# Mutating a minibinder against an FHA domain containing protein

The target was an FHA domain containing protein from Isosphaeraceae.

Target sequence: MALPAQSVARLVPLGRNPVSLPELPLRLPVNLVGRTHGCDLTLGFATISRRHCCFIHVNQDWLIRDLESRHGVYLNGQRVREAQLHHGDEVAIAQFLFRFERPEKGGS

Starting minibinder: SLRERAREVARRFLRARAEEIIRQNLSHPEYDLEFLLEKAEPYLEAFRSYGISKEEVRRVFERVKRRVEASQ

In silico complex, binder last:
Amino acid sequence: MALPAQSVARLVPLGRNPVSLPELPLRLPVNLVGRTHGCDLTLGFATISRRHCCFIHVNQDWLIRDLESRHGVYLNGQRVREAQLHHGDEVAIAQFLFRFERPEKGGS
Amino acid sequence: SLRERAREVARRFLRARAEEIIRQNLSHPEYDLEFLLEKAEPYLEAFRSYGISKEEVRRVFERVKRRVEASQ
Repeated sequence: MALPAQSVARLVPLGRNPVSLPELPLRLPVNLVGRTHGCDLTLGFATISRRHCCFIHVNQDWLIRDLESRHGVYLNGQRVREAQLHHGDEVAIAQFLFRFERPEKGGS
Repeated sequence: SLRERAREVARRFLRARAEEIIRQNLSHPEYDLEFLLEKAEPYLEAFRSYGISKEEVRRVFERVKRRVEASQ
């Protein structure tokens, strides 16, 4: 069950990553990220846990939640268990760096 | 709270995903509850993190399965 286009967000890789990474579209209400192909978004690297984290869309807000991953998730450099995301935030999944981007609406 | 709403979203997602899985597999020769639950396995850790136990996942699948089958 996909989100409407105006609610879709994405993770845009930063240029200082050690490898080239794809953009990761956040098209679902719950987006599972992990190393294995059963996840909605697969990052096939050894430092990524099998079920690493998820992104959830709630009432026009976005949350990230760590799923007890070995190497964690970080929001703007700070390790988090769960946090709200805003457009422009820097998100790390293990050592891999992304900018969280969403369509900005007038009258936020 | 936002965390309580996130749990509600996760439960709605579980119901919707169960319906999708069941409908996609109605004609599969191995169609049964255990086969369908295997398709949900990748999400179990995420659901548990929002307080949705494996037992609750099973009950949701059973309920949705009966409902979908009755609509055939």

All structures and effects described here were computed, and none was confirmed by experiment.

Round 1. The binder mutations L2->M, V9->M and F13->H were predicted to destabilize the complex. On the first helix, L2 had rested against target V58 and L63, V9 against target I56 and V58, and F13 against target P29 and V30. The variant could not be placed reliably. A polar histidine may have suited this nonpolar surface poorly, but its effect was not isolated.

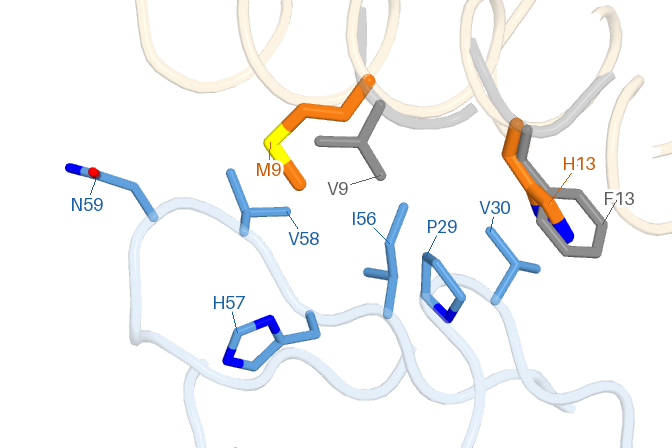
F13->H and V9->M are overlaid on the earlier pose near target P29, V30, I56 and V58, with old side chains gray, new ones orange and target residues blue. The close-ups each come from a single predicted structure, whose polar contacts are dashed; the text goes by what most predictions agree on, which may be fewer bonds.

Round 2. With R5->F, A16->M and Y50->E, the modelled interface deteriorated sharply. R5 had grazed target V58 and N59, A16 had met target M1, and Y50, on the second helix, had lain against target I56 and R65. No dependable binding mode emerged. Glutamate could in principle pair with arginine, but would probably cover isoleucine less well than an aromatic ring.

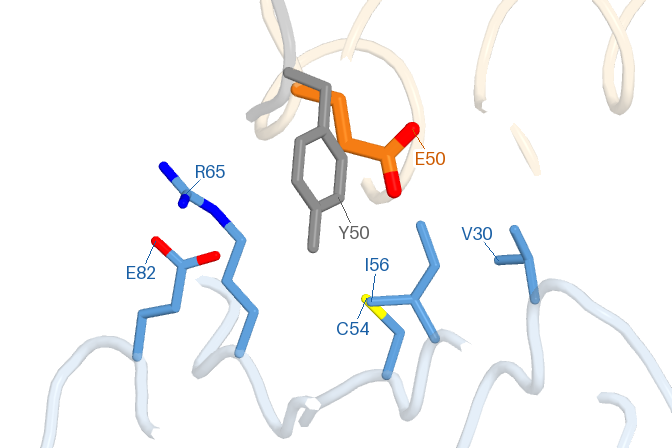
Y50->E is overlaid on the earlier pose beside target I56, R65 and E82.

Round 3. Predicted binding was much weaker after L2->Q, F13->L and S49->T. The first two mutations made one nonpolar contact residue polar and shrank another. The third added a branch where serine had hydrogen bonded to target R65. The variant's position was uncertain, so the costs could not be separated.

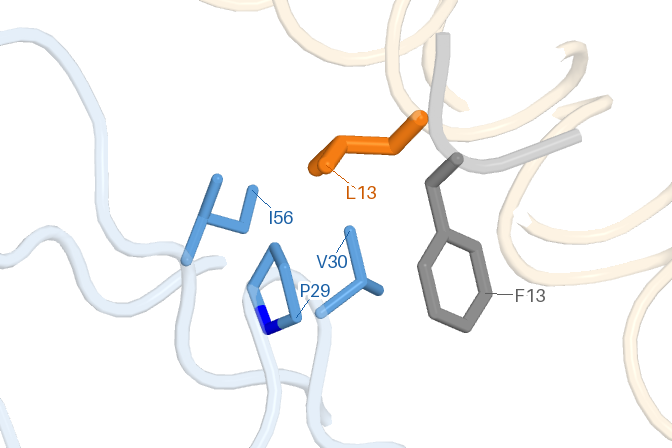
F13->L is shown with target P29, V30 and I56.

Round 4. Together, V9->Y and R48->N were predicted to destabilize the complex greatly. R48 had only brushed target E68, whereas V9 had sat against the target's strand residues I56 and V58. Crowding by the much larger tyrosine was a plausible cause, although no reliable arrangement was found to show it.

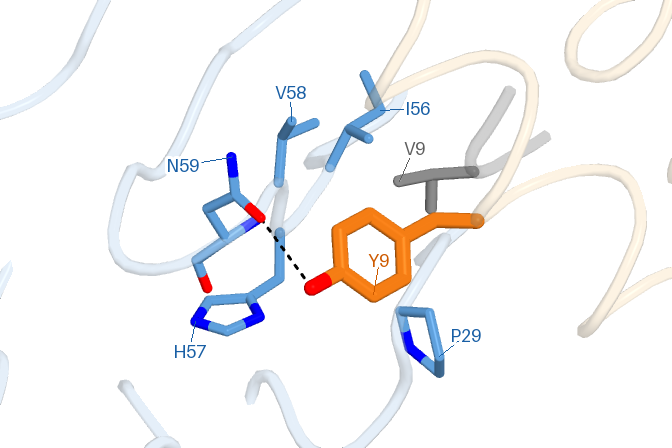
V9->Y is shown with target I56, V58 and their neighbors.

Round 5. The combination L2->R, F13->N and E41->L made predicted binding far weaker. It put polar groups at two nonpolar contacts on the first helix and removed the charge that had paired binder E41 with target R51. Any of these mismatches could have contributed to the loss of a well-defined complex.

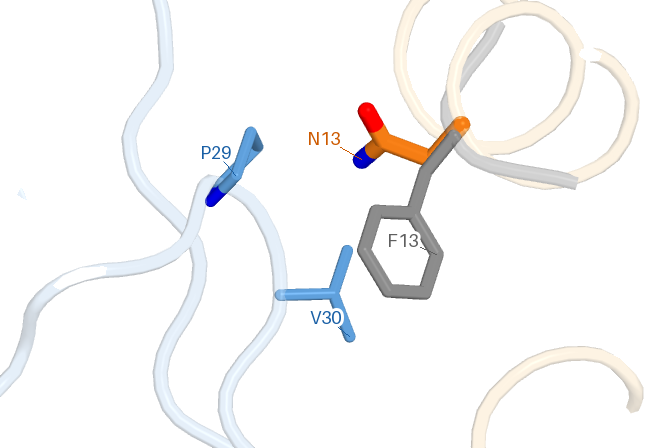
F13->N is overlaid on the earlier pose beside target P29 and V30.

Round 6. On introducing R3->Y, R5->K and S49->A, the modelled interface improved greatly, and this variant became the running best. R3 had stood near the like-charged target R65; tyrosine lightly touched target R65 and E82. K5 kept a marginal contact with target V58 and N59. A49 gave up serine's hydrogen bonds and only skimmed target R65 and L67.

Elsewhere, binder Y50 gained a hydrogen bond to target E82, and binder P42 settled against target R51. The second helix may have seated better, but no single mutation could be credited.

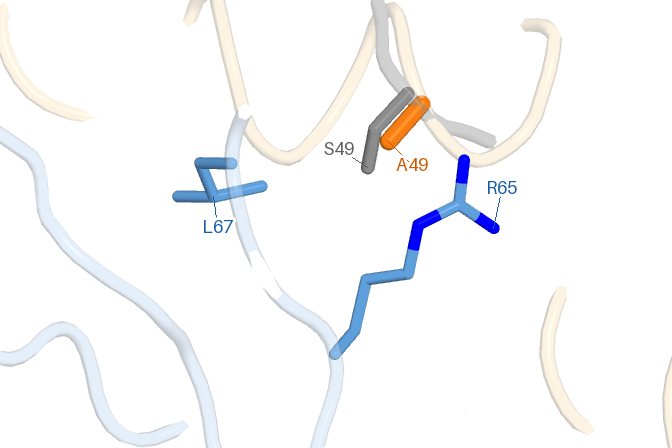
S49->A is shown with target R65 and L67.

Round 7. Y3->R, R12->F and Y43->H were predicted to destabilize the complex severely, leaving the running best unchanged. Y3 had been peripheral and R12 had made no lasting contact. Y43, however, had lain against target L32 and D40 and hydrogen bonded to the latter. The shorter histidine may have failed at this dual role, though the variant could not be positioned with confidence.

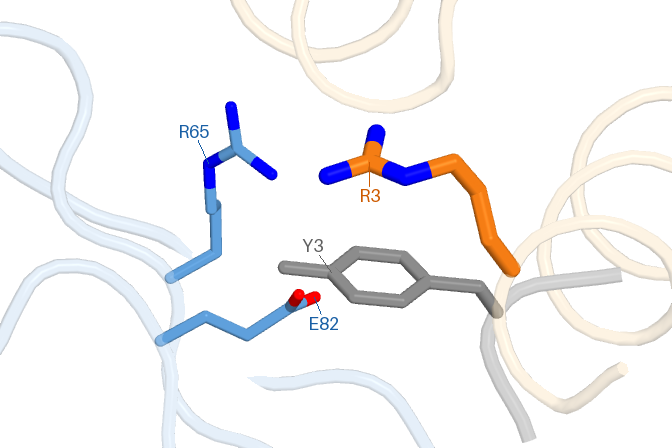
Y3->R is overlaid on the earlier pose beside target R65 and E82.

Round 8. The modelled interface deteriorated greatly with V9->A and Y50->M. In the running best, V9 reached target P29, I56 and V58, while Y50 covered target I56 and R65 and hydrogen bonded to target E82. Alanine offered less surface, and methionine lacked both ring and hydroxyl. Weakened contacts on both helices probably explained why no clear placement remained.

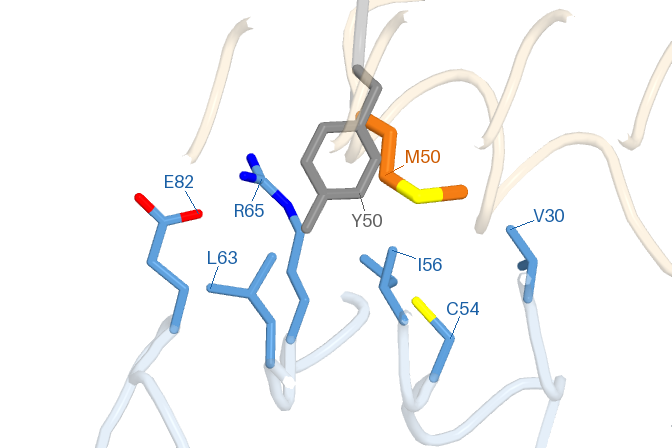
Y50->M is shown with target I56, R65, E82 and nearby residues.

Round 9. Predicted binding was stronger with L2->M, I22->V and E45->R, and all three were carried forward. M2 preserved leucine's contacts with target V58 and L63, suggesting that it had not been the main problem in round 1. Position 22 stayed clear of the target. Where E45 had leaned on target R51, R45 lay against target L67 and hydrogen bonded to its backbone. That new contact may have helped, even as binder P42 stopped nestling against target R51.

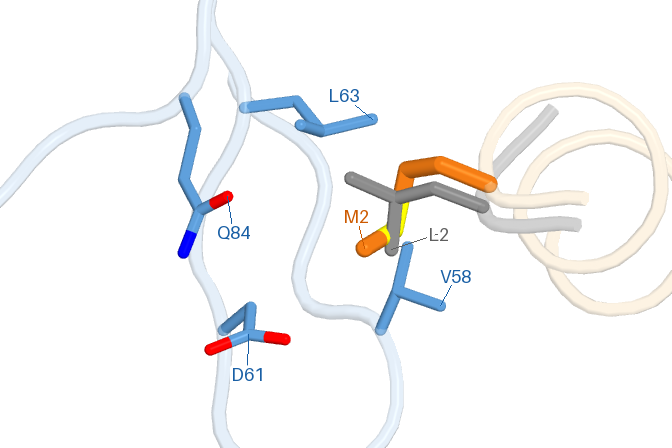
L2->M is shown with target V58, D61, L63 and Q84.

Round 10. R45->Y, A49->Y and Y50->S gave much weaker predicted binding. These mutations removed the arginine that bonded to target L67, put a large ring in alanine's place near target R65 and L67, and stripped away the ring contacting target I56, R65 and E82. The resulting geometry was unreliable, but neighboring tyrosines evidently did not make up for the losses.

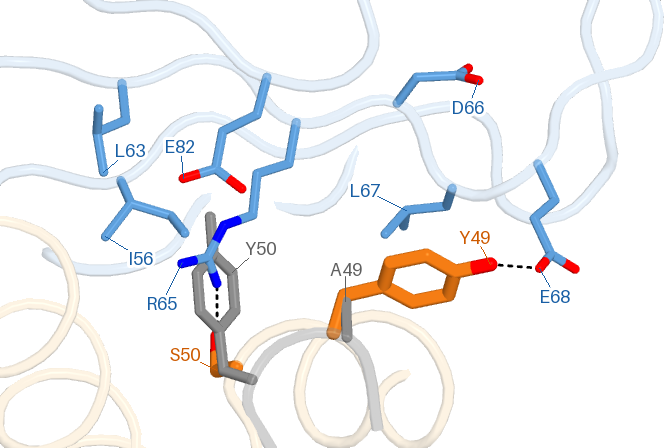
A49->Y and Y50->S are shown with target I56, R65, L67, E82 and nearby residues.

Round 11. After K5->I, E20->R and E41->F, the modelled interface deteriorated markedly. K5 had contacted target V58, and E20 had contacted target M1; the variant had no trustworthy placement. As in round 5, the salt bridge from binder E41 to target R51 was forfeited, which suggested that it mattered, although other mutations accompanied it both times.

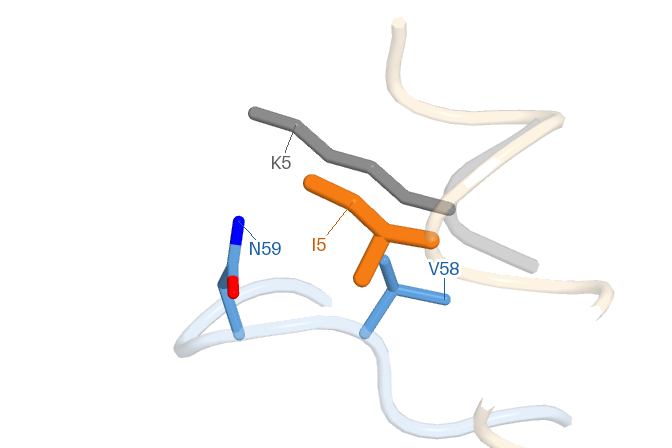
K5->I is shown with target V58 and N59.

Round 12. A10->V and R45->P were predicted to stabilize the complex, producing a new running best. A10 had just reached target V30, and valine added a light touch on target I56, while binder V9 lost contact with target P29. P45 abandoned the hydrogen bond to target L67 and rested against target R51, so that bond was dispensable. Extra nonpolar coverage or proline's rigidity may have helped, but the contacts did not clearly explain the gain.

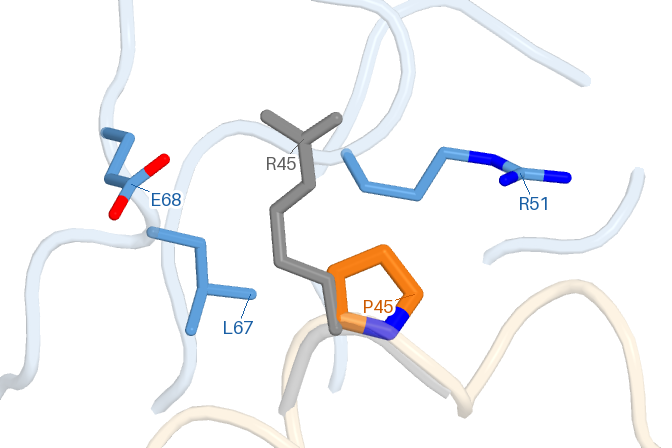
R45->P is shown with target R51, L67 and E68.

Round 13. With Y3->R, R15->E and R66->A, predicted binding was essentially unchanged, and the running best was retained. Binder positions 15 and 66 made no stable target contact before or after. R3 returned a positive charge near target R65 but also formed a salt bridge with target E82, and binder M2 picked up target D61. Attraction and repulsion may have balanced.

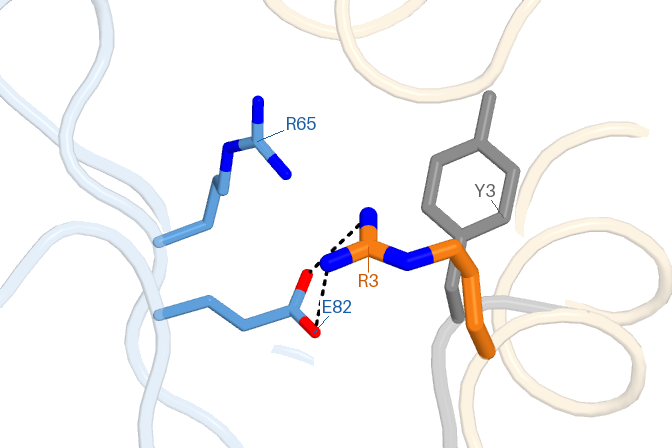
Y3->R is shown with target R65 and E82.

Round 14. The mutations Y3->M, A6->K and V10->T were predicted to destabilize the complex substantially. A6 had only skirted target I56, V58 and L63. Lysine lay against target V58, D61 and L63, forming a salt bridge with D61 and a hydrogen bond with target Q84. M3 met target E82, T10 met target I56, and binder R17 paired with target D40.

However, binder M2 lost target L63, and binder E20 lost target M1. The long lysine may have shifted the first helix, and threonine brought a hydroxyl to a nonpolar surface. Added polar contacts did not guarantee a better modelled interface.

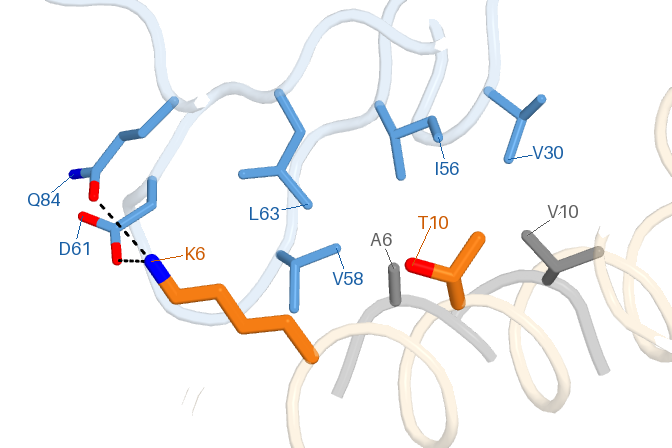
A6->K and V10->T are shown with target V30, I56, V58, D61, L63 and Q84.

Round 15. The modelled interface held about level after Y3->R, L33->I and S53->G, which were not kept. Binder positions 33 and 53 remained away from the target, and binder M2 again reached target D61. R3 sat near target R65, this time without a salt bridge. Relief of charge repulsion was therefore an unlikely explanation for round 6, and Y3->R an unlikely sole cause of the loss in round 7.

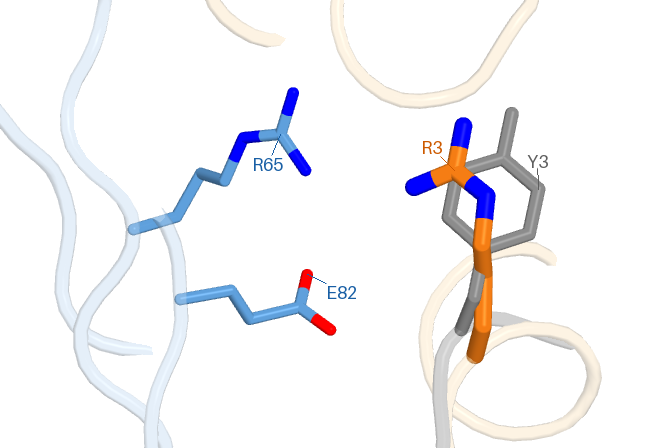
Y3->R is drawn beside target R65 and E82.

Round 16. S27->G and E55->R left predicted binding about the same, so the running best stood. Position 27 lay in a binder loop and position 55 on the third helix. Neither engaged the target consistently in either form, which probably explained why even a charge reversal mattered so little.

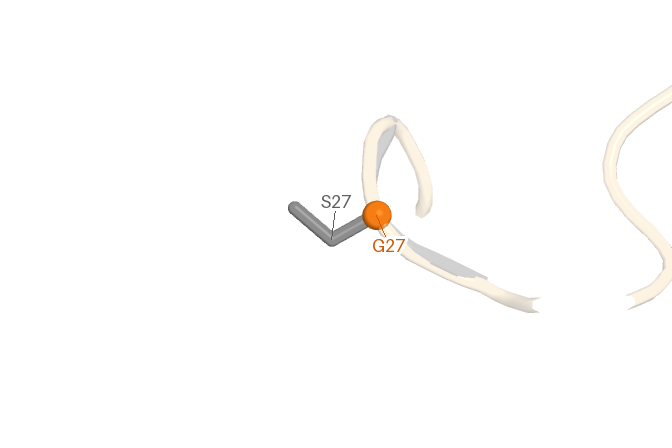
S27->G is shown, with no target residue close enough to draw.

Round 17. Predicted binding became far weaker with V9->I, P45->G and A46->K. V9 had fitted against target I56 and V58, P45 against target R51, and A46 against target L67. No convincing arrangement was obtained. Isoleucine added bulk, glycine removed a side chain, and lysine brought length and charge to a small nonpolar contact; any could have been responsible.

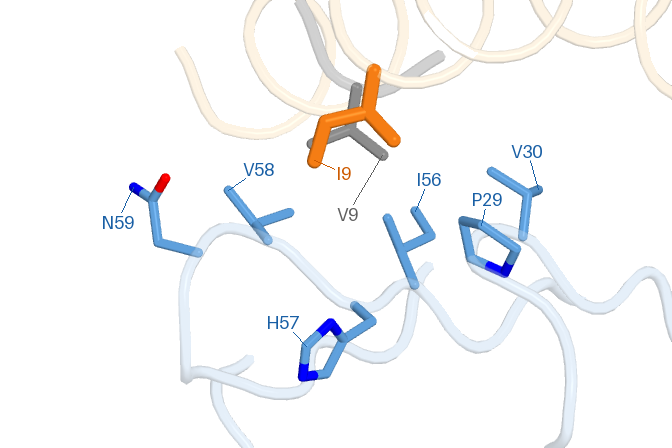
V9->I is shown with target I56, V58 and their neighbors.

The best design overall came from round 12 and carried L2->M, R3->Y, R5->K, A10->V, I22->V, E45->P and S49->A. Its interface was confidently modelled, and its predicted binding was much stronger than at the start.

Final minibinder: SMYEKAREVVRRFLRARAEEIVRQNLSHPEYDLEFLLEKAEPYLPAFRAYGISKEEVRRVFERVKRRVEASQ

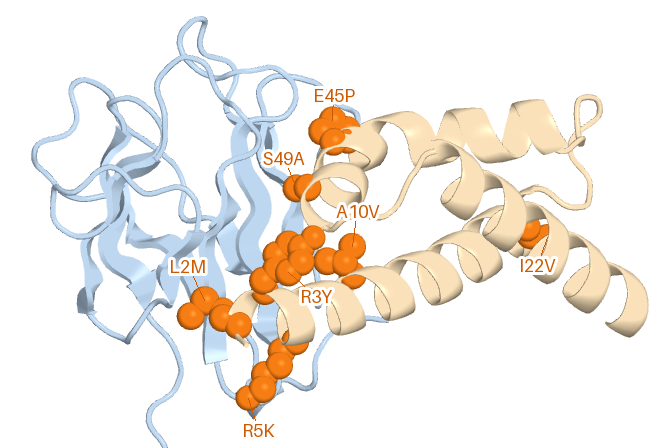
The final complex is shown with the target pale blue, the binder pale orange and side chains that differ from the start as orange spheres.

The predictions favored a nonpolar face on the binder's first helix: methionine or leucine at position 2 against target L63, valine at 9 against target I56 and V58, and phenylalanine at 13 against target M1 and V30. Binder A16 and E20 also met target M1, and the best design had small nonpolar residues at 6 and 10.

On the second helix, they favored an acid at 41 to pair with target R51, and tyrosines at 43 and 50. Those rings contacted target L32 and I56 while their hydroxyls could bond to target D40 and E82. Compact residues completed this face, with binder P42 at target G38, P45 at target R51, A46 at target L67, and alanine at 49. Position 3 accepted tyrosine or arginine, and the mutations tried at 15, 27, 33, 53, 55 and 66 made little apparent difference.

The predictions argued against replacing binder V9, F13, E41, Y43 or Y50, and against long or bulky side chains at 6, 46 and 49. Because every round combined mutations, these preferences were inferences from groups of changes.